Scientist: A tryptophan dominates this site on the target, an RXLR phytopathogen effector protein WY-domain domain-containing protein from Alphaproteobacteria.

The target sequence, possibly a single domain, is: MSRARLLTLAARYVWWNPPEKVLSDQLDKLTVNVMEMGTWEDAGALLAEIGRDRFLAVLKAPPAGAISSKSLAFWHYRLGLPGDPPKASKRVFQ

The starting minibinder, 91 residues long, is: SRLLREIIRRLTIAEERLREVEDRPGFEEAREKFRKAASIFDRIMNSELFDFFDEEAEEGLEEEREEFERMVEEIFEALREANELIDELAQ

The predicted pose of the binder on its target:
């Protein structure tokens, strides 16, 4: 049951790799992609299956260019965190 | 925005309550009302209407603002219906 849901999400959000490899090697990538592009339901399914720690890690250190300020605000609120949502990280070039 | 936070809070609570009653007769109707609310919210999040959660938008966007406000009202209506059904199932 829960593994089948995870494989479906892996195929949908990291579609360029085999789903089993996504789950074993790229769970962080799956999480960020679902946080940025997922529907409420798909994101809720991932959250229920893997818990909130990976989502919180993304909010603490957002990968540059991978997640928008809109999605960071959404997840700040969805995870029940106090205060203002974080801003998306900028790339710094010299 | 306070409105965005409130919608997300209500969706989250309703979803948690819905899971607690998933084995009850009538669950599917409550789930469909919740799914309606969530789908309308997803449409706002994937559109330019998201900007209306923040401060006042540009002038000349009255139709878009009215659409946003109508969609928010539909979210709250669908959630109210879902919560009423969940309340019945939880008894």
């Amino acid at each position: 049951m829960s593994r089948a849901r995870l494989l479906t999400l892996a195929a949908r959000y990291v579609w360029w790799n085999p789903p089993e490899k996504v789950l074993s090697d790229q769970l962080d990538k799956l999480t960020v992609n679902v946080m940025e592009m997922g529907t409420w339901e798909d994101a809720g399914a991932l959250l229920a299956e893997i818990g909130r720690d990976r989502f919180l890690a993304v909010l603490k250190a957002p990968p540059a260019g991978a997640i928008s300020s809109k999605s960071l605000a959404f997840w700040h609120y969805r995870l029940g965190l106090p205060g203002d949502p974080p801003k998306a990280s900028k790339r710094v070039f010299q | 925005s306070r409105l965005l936070r409130e919608i997300i809070r209500r969706l989250t609570i309703a979803e948690e309550r819905l899971r607690e009653v998933e084995d009850r007769p009538g669950f599917e109707e409550a789930r469909e009302k919740f799914r309606k609310a969530a789908s309308i919210f997803d449409r706002i999040m994937n559109s330019e209407l998201f900007d209306f959660f923040d401060e006042e938008a540009e002038e000349g966007l009255e139709e878009e603002r009215e659409e946003f406000e109508r969609m928010v009202e539909e979210i709250f209506e669908a959630l109210r219906e879902a919560n009423e059904l969940i309340d019945e199932l939880a008894q």

How do they meet?

Colleague: All structures and binding outcomes here are computational estimates, and none has been measured. The binder's first two helices gather around that tryptophan, Trp40, and also reach the target's Thr39, Glu41, Lys70, Phe74, Tyr77 and Arg78. Each trial is built on and compared with the reference, meaning the best design so far.

Scientist: In the binder's first helix, Glu15 lies against target Trp40, hydrogen-bonds to it and forms a salt bridge with Arg78. What does aspartate in place of Glu15 do?

Colleague: It is predicted to improve binding and becomes the reference. Asp15 keeps only the hydrogen bond. The shorter side chain may make that bond more comfortably in this setting, though the contacts don't establish why.

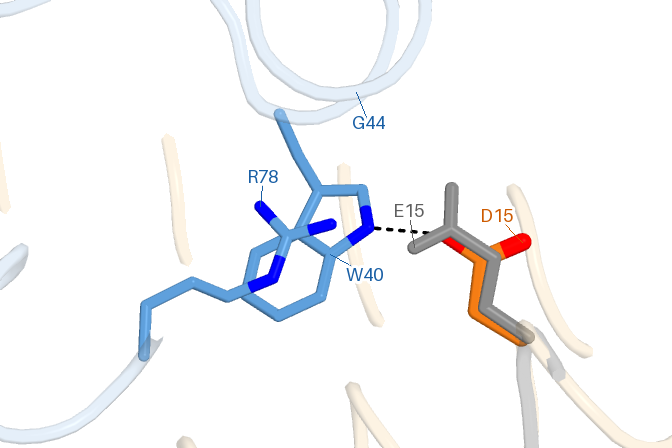
Aspartate (orange) in place of Glu15 (gray), with target Trp40 and Arg78 in blue. The close-ups each come from a single predicted structure, whose polar contacts are dashed; the description keeps to bonds found in a majority of the models.

Scientist: Nearby, binder Thr12 just grazes target Trp40 and Arg78. How about valine in its place?

Colleague: The score is about level, so the reference stays. Val12 settles against both residues, but the closer contact brings no evident gain.

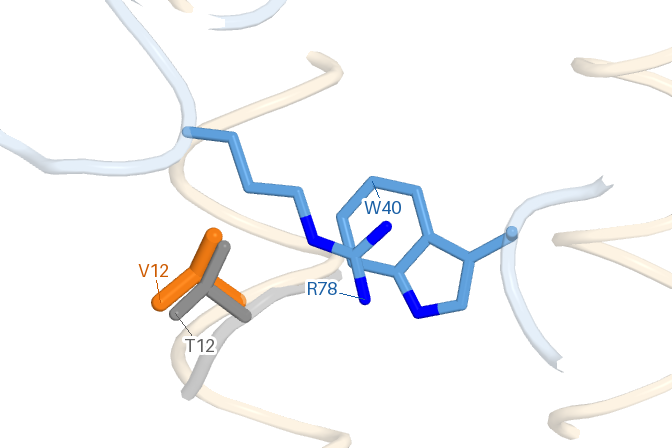
Valine in place of Thr12, with target Trp40 and Arg78.

Scientist: Take valine in place of Leu4, tyrosine in place of Ala38 and isoleucine in place of Ser47 together. On the target, Leu4 meets Tyr77, Ala38 meets Trp40, and Ser47, in a loop, brushes Lys70.

Colleague: That design is far less likely to bind, by the model, and is dropped. It has no reliable predicted placement on the target, so there are no contacts to interpret, and this trial cannot single out a culprit.

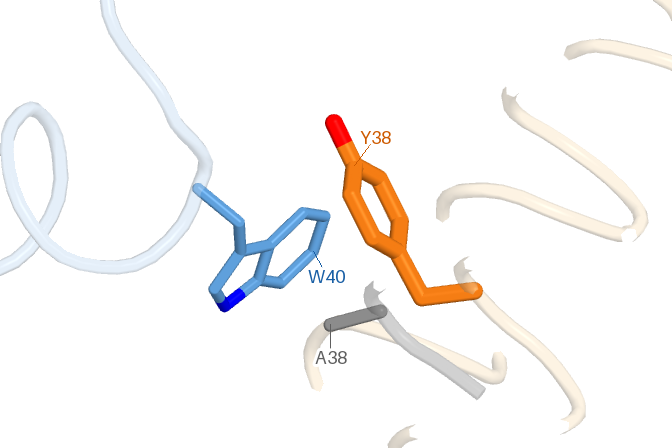
Tyrosine in place of Ala38, with target Trp40.

Scientist: What about alanine in place of Glu20, a first-helix residue with no consistent target contact?

Colleague: Predicted binding is essentially unchanged, and Glu20 stays. Alanine doesn't engage the target either, which probably explains it.

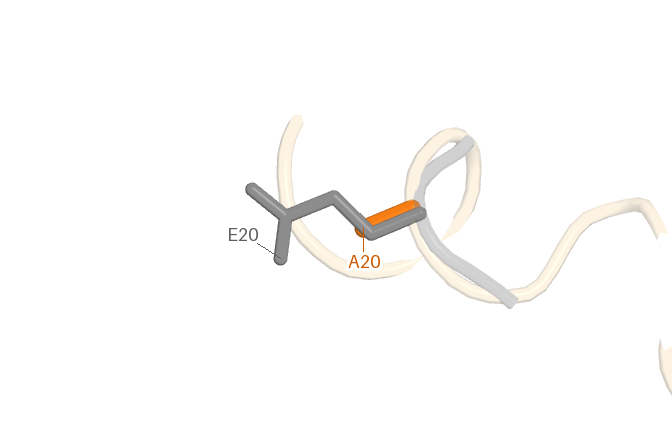
Alanine in place of Glu20, with no target residue close enough to show.

Scientist: In the binder's second helix, Phe34 rests against target Trp40. Suppose tryptophan stands in its place?

Colleague: It is inferior by the score, so Phe34 remains. Trp34 reaches target Trp40 and Glu41, but binder Ala38 and Phe41 lose Trp40, and binder Asp42 loses Thr39. The larger ring seems to disturb its neighbours' fit.

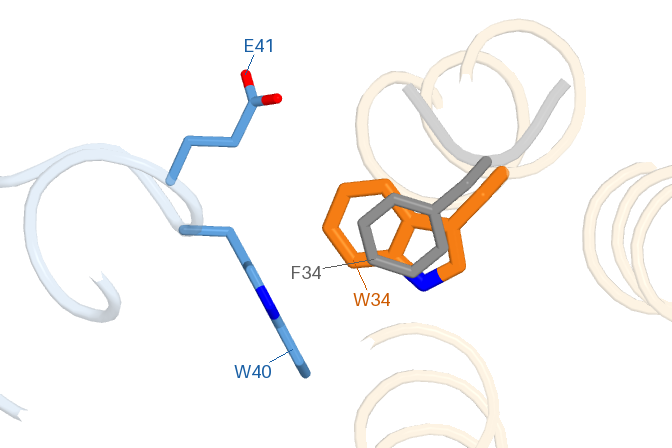
Tryptophan in place of Phe34, with target Trp40 and Glu41.

Scientist: That same Asp42 touches target Thr39 and Trp40 and hydrogen-bonds to the Trp40 backbone. What happens with tyrosine in place of Asp42?

Colleague: It is predicted to impair binding severely and isn't kept. Tyr42 preserves those contacts, and binder Ser47 gains a backbone hydrogen bond to Lys70, yet binder Ala38 and Phe41 again part from Trp40. Bulk here may wedge the helix away.

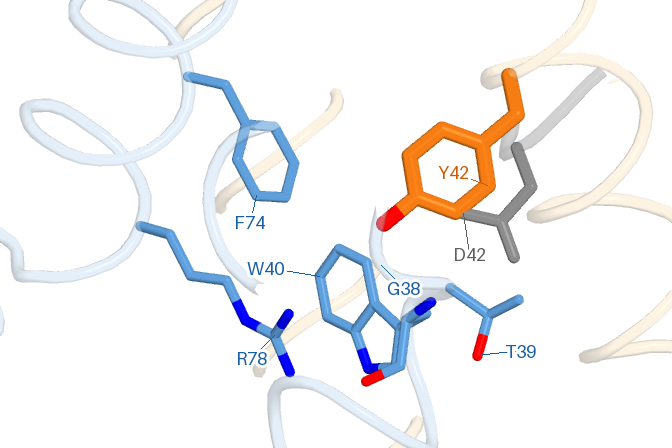
Tyrosine in place of Asp42, with target Thr39, Trp40, Phe74 and Arg78.

Scientist: And valine in place of Ile7, which sits in the first helix without any lasting target contact?

Colleague: By the model, this design is more likely to bind, and it becomes the reference. Val7 also makes no steady contact, so the interface doesn't explain the gain.

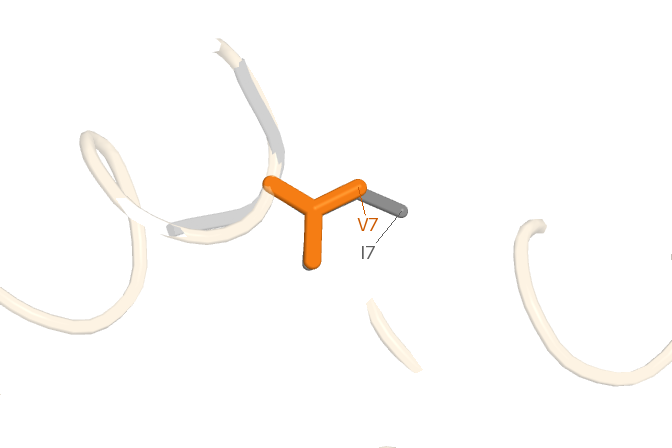
Valine in place of Ile7, with no target residue nearby.

Scientist: Now combine phenylalanine in place of Leu11, isoleucine in place of Thr12 and glutamate in place of Arg35. Leu11 contacts target Trp40, Thr12 skims Trp40 and Arg78, and Arg35 forms a salt bridge with target Glu41.

Colleague: The combination is far inferior by the score and is discarded. Phe11 meets Trp40, Ile12 meets Trp40 and Arg78, and Glu35 puts a negative charge beside Glu41. Binder Ala38 and Phe41 lose Trp40, while Asp42 loses Thr39. Repulsion and crowding are both plausible, but can't be separated.

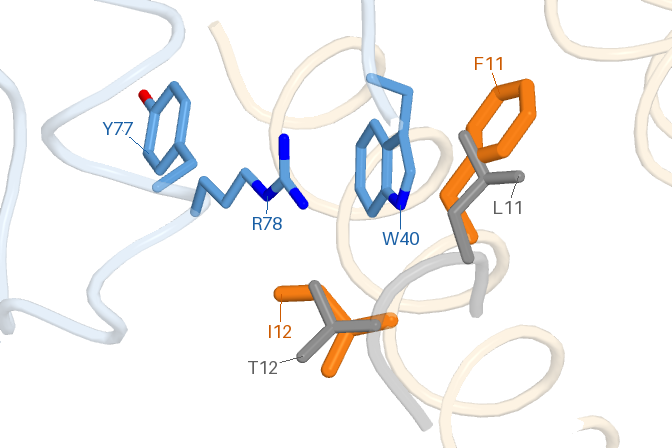
Isoleucine in place of Thr12 and phenylalanine in place of Leu11, with target Trp40, Tyr77 and Arg78.

Scientist: What does tyrosine in place of Ala38 do alone, where the alanine's methyl group faces target Trp40?

Colleague: Binding is predicted to be greatly impaired, and the reference holds. Tyr38 still touches Trp40, binder Asp15 now leans on it, and binder Arg5 hydrogen-bonds to the backbone of target Leu81. However, binder Phe41 loses Trp40, and Asp42 loses both Thr39 and its hydrogen bond to the Trp40 backbone. Alanine's small size probably leaves room for the target's ring.

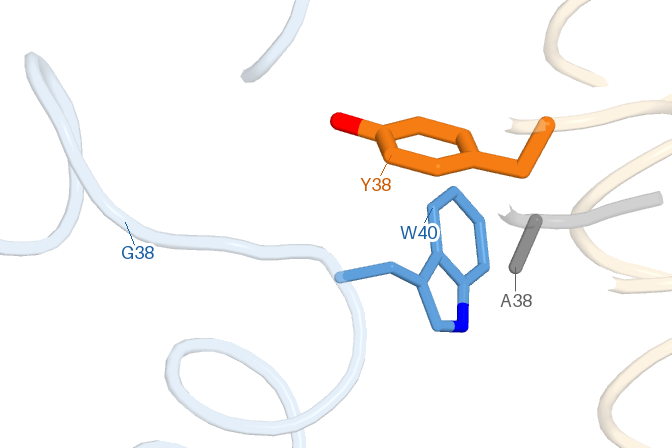
Tyrosine in place of Ala38, with target Gly38 and Trp40.

Scientist: Consider valine in place of Ile8, valine in place of Thr12 and glutamate in place of Asp15. Ile8 spans target Trp40, Phe74, Tyr77 and Arg78, Thr12 lightly touches Trp40 and Arg78, and Asp15 hydrogen-bonds to Trp40.

Colleague: Together they are superior by the score, and all enter the reference. Val8 gives up only Trp40, Val12 sits against Trp40 and Arg78, and Glu15 recovers its original contacts, salt bridge included. Since Val12 alone is neutral and aspartate wins at position 15 in the starting design, a side chain's value may depend on its neighbours. No single mutation can take the credit.

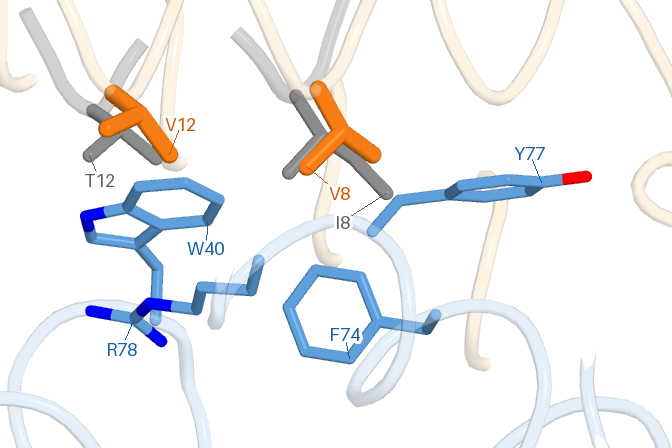
Valines in place of Ile8 and Thr12, with target Trp40, Phe74, Tyr77 and Arg78.

Scientist: At the binder's tip, Ser1 now hardly reaches target Tyr77. How does tyrosine fare in its place?

Colleague: It makes the design less likely to bind, by the model, so Ser1 stays. Tyr1 adds contact with target Ala73 and Tyr77, which leaves the decline unexplained.

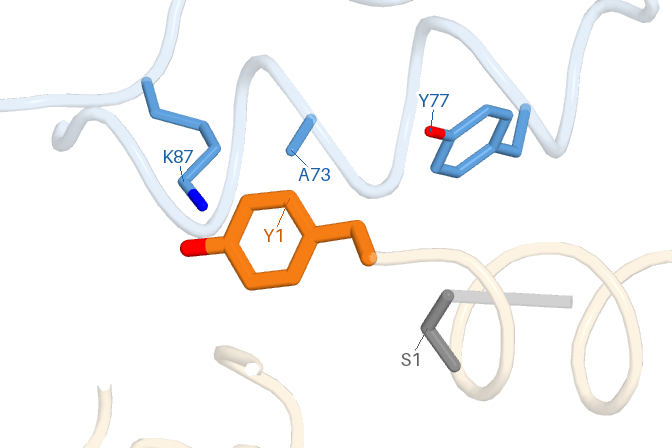
Tyrosine in place of Ser1, with target Ala73, Tyr77 and Lys87.

Scientist: What about alanine in place of Val8, which nestles among target Phe74, Tyr77 and Arg78?

Colleague: That is predicted to impair binding, and valine is retained. Ala8 keeps Phe74 and Tyr77 but loses Arg78, although binder Leu4 picks up target Ala73. A methyl group is probably too small to fill this space.

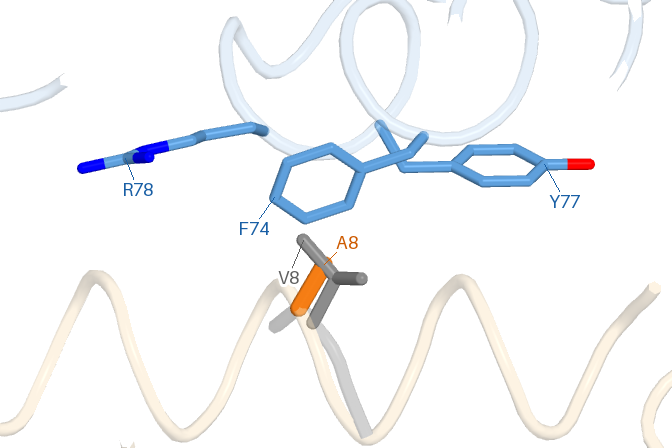
Alanine in place of Val8, with target Phe74, Tyr77 and Arg78.

Scientist: And isoleucine in place of Ala38, against target Trp40?

Colleague: By the score it is inferior, so it is set aside. Ile38 contacts Trp40, but binder Phe34 no longer does, and binder Glu15 loses its salt bridge with Arg78. As with tyrosine, the extra volume appears to unsettle the fit around the ring.

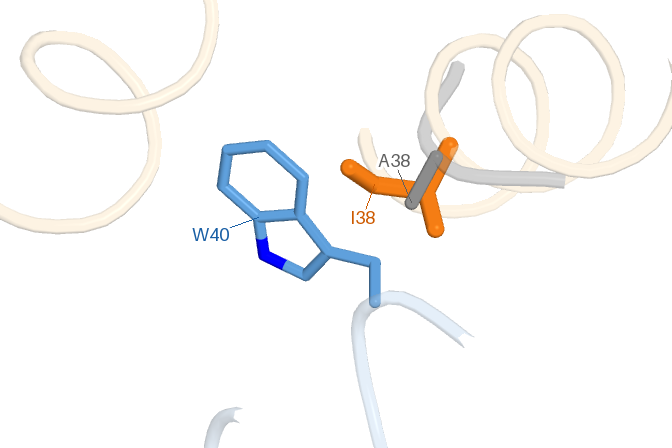
Isoleucine in place of Ala38, with target Trp40.

Scientist: Binder Val12 lies against target Trp40 and Arg78. What comes of glutamate in its place?

Colleague: The design is much less likely to bind, by the model, and Val12 remains. Glu12 keeps both contacts and even adds a salt bridge with Arg78. Perhaps partly burying a charge beside Trp40, close to the binder's negative Glu15, costs more than the bridge repays.

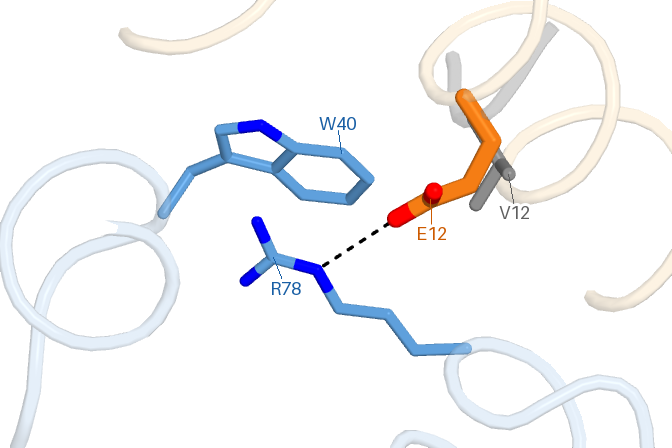
Glutamate in place of Val12, with target Trp40 and Arg78.

Scientist: How about phenylalanine in place of Ser47, the loop residue, which currently has no stable target contact?

Colleague: The prediction hardly moves, and the reference is unchanged. Phe47 finds no regular partner either, so its ring presumably adds nothing to the interface.

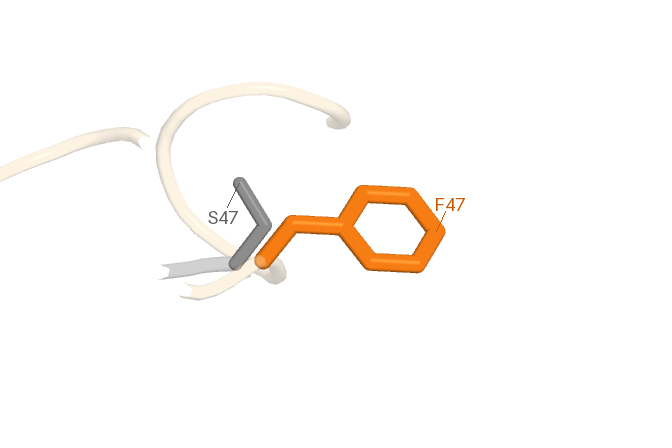
Phenylalanine in place of Ser47, with no target residue in range.

Scientist: First-helix Arg5 lies along target Tyr77. What happens with glycine in its place?

Colleague: The design is about as likely to bind, by the model, and Arg5 stays. Gly5 scarcely reaches Tyr77, suggesting that the arginine's contact contributes little.

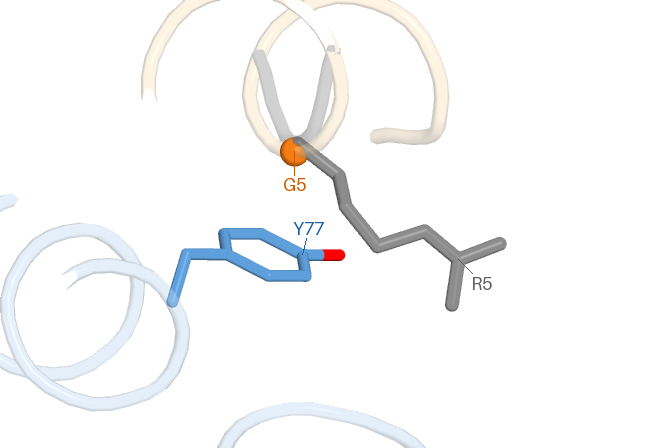
Glycine in place of Arg5, with target Tyr77.

Scientist: In the binder's third helix, Phe50 leans on target Lys70. And with tyrosine in place of Phe50?

Colleague: The two are comparable by the score, so the reference stands. Tyr50 holds the same contact, and its hydroxyl seems to make little difference.

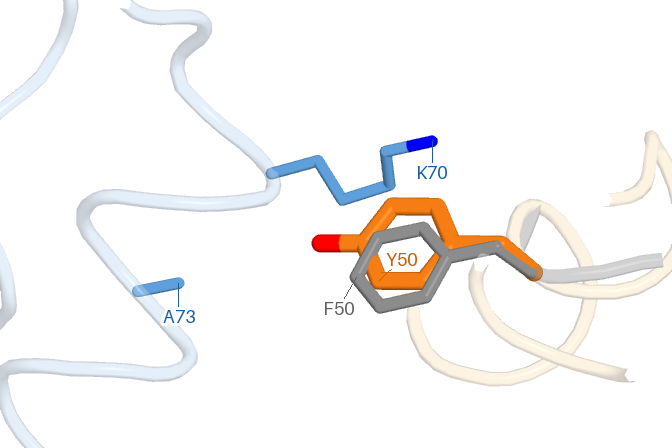
Tyrosine in place of Phe50, with target Lys70 and Ala73.

Scientist: What about isoleucine in place of Leu4, which meets target Tyr77 from the first helix?

Colleague: Predicted binding is much the same, and Leu4 is kept. Ile4 also meets Tyr77, so either hydrophobic shape apparently serves.

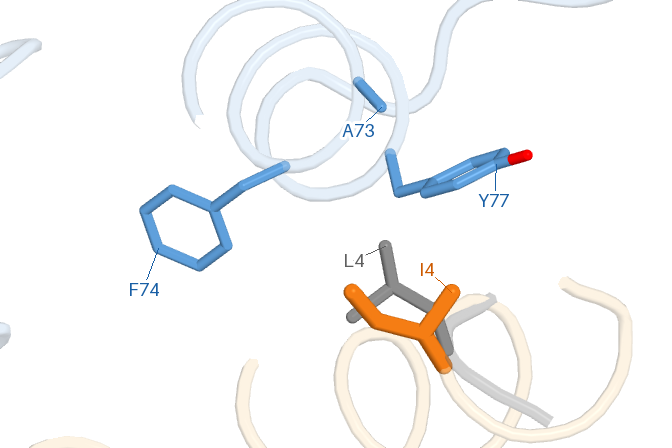
Isoleucine in place of Leu4, with target Ala73, Phe74 and Tyr77.

Scientist: And glutamine in place of Arg31, a second-helix residue in glancing contact with target Glu41?

Colleague: There is no clear change by the score, so Arg31 remains. Gln31 has no persistent target contact, implying that the original touch matters little.

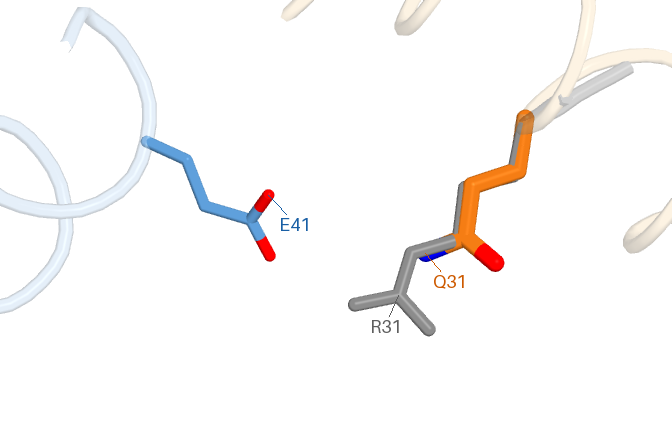
Glutamine in place of Arg31, with target Glu41.

Scientist: Which design comes out best overall?

Colleague: The one with valines in place of Ile7, Ile8 and Thr12, and its original Glu15 restored. It is far more likely to bind than the starting design, by the model, and its interface is confidently predicted.

Its sequence is: SRLLREVVRRLVIAEERLREVEDRPGFEEAREKFRKAASIFDRIMNSELFDFFDEEAEEGLEEEREEFERMVEEIFEALREANELIDELAQ

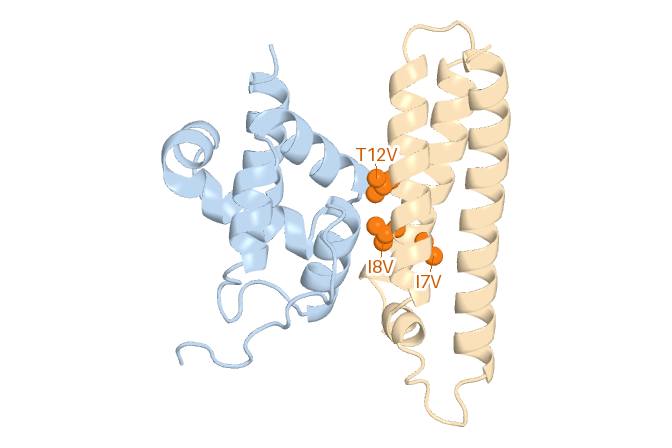
The whole final complex, with the target pale blue, the binder pale orange and side chains that differ from the start as orange spheres.

Scientist: So what does this target want from a binder?

Colleague: The predictions favor a snug, mostly hydrophobic cradle for target Trp40, formed by binder Leu11, Val12, Phe34, Ala38 and Phe41, with position 38 kept small. Polar binder residues line the rim: Asp42 hydrogen-bonds to the Trp40 backbone, Arg35 pairs with target Glu41, and Glu15 engages Trp40 and Arg78, although aspartate is favored there in the starting background.

Alongside, target Phe74 and Tyr77 are covered by binder Val8, Phe41, Met45 and a leucine or isoleucine at position 4, while either phenylalanine or tyrosine at position 50 suits target Lys70.

The predictions disfavor bulkier side chains at binder positions 34, 38 and 42, alanine at 8, glutamate at 12 and tyrosine at 1. A negative charge at 35 is suspect, though untested alone. Above all, they favor preserving the fit around Trp40 over adding contacts at its expense.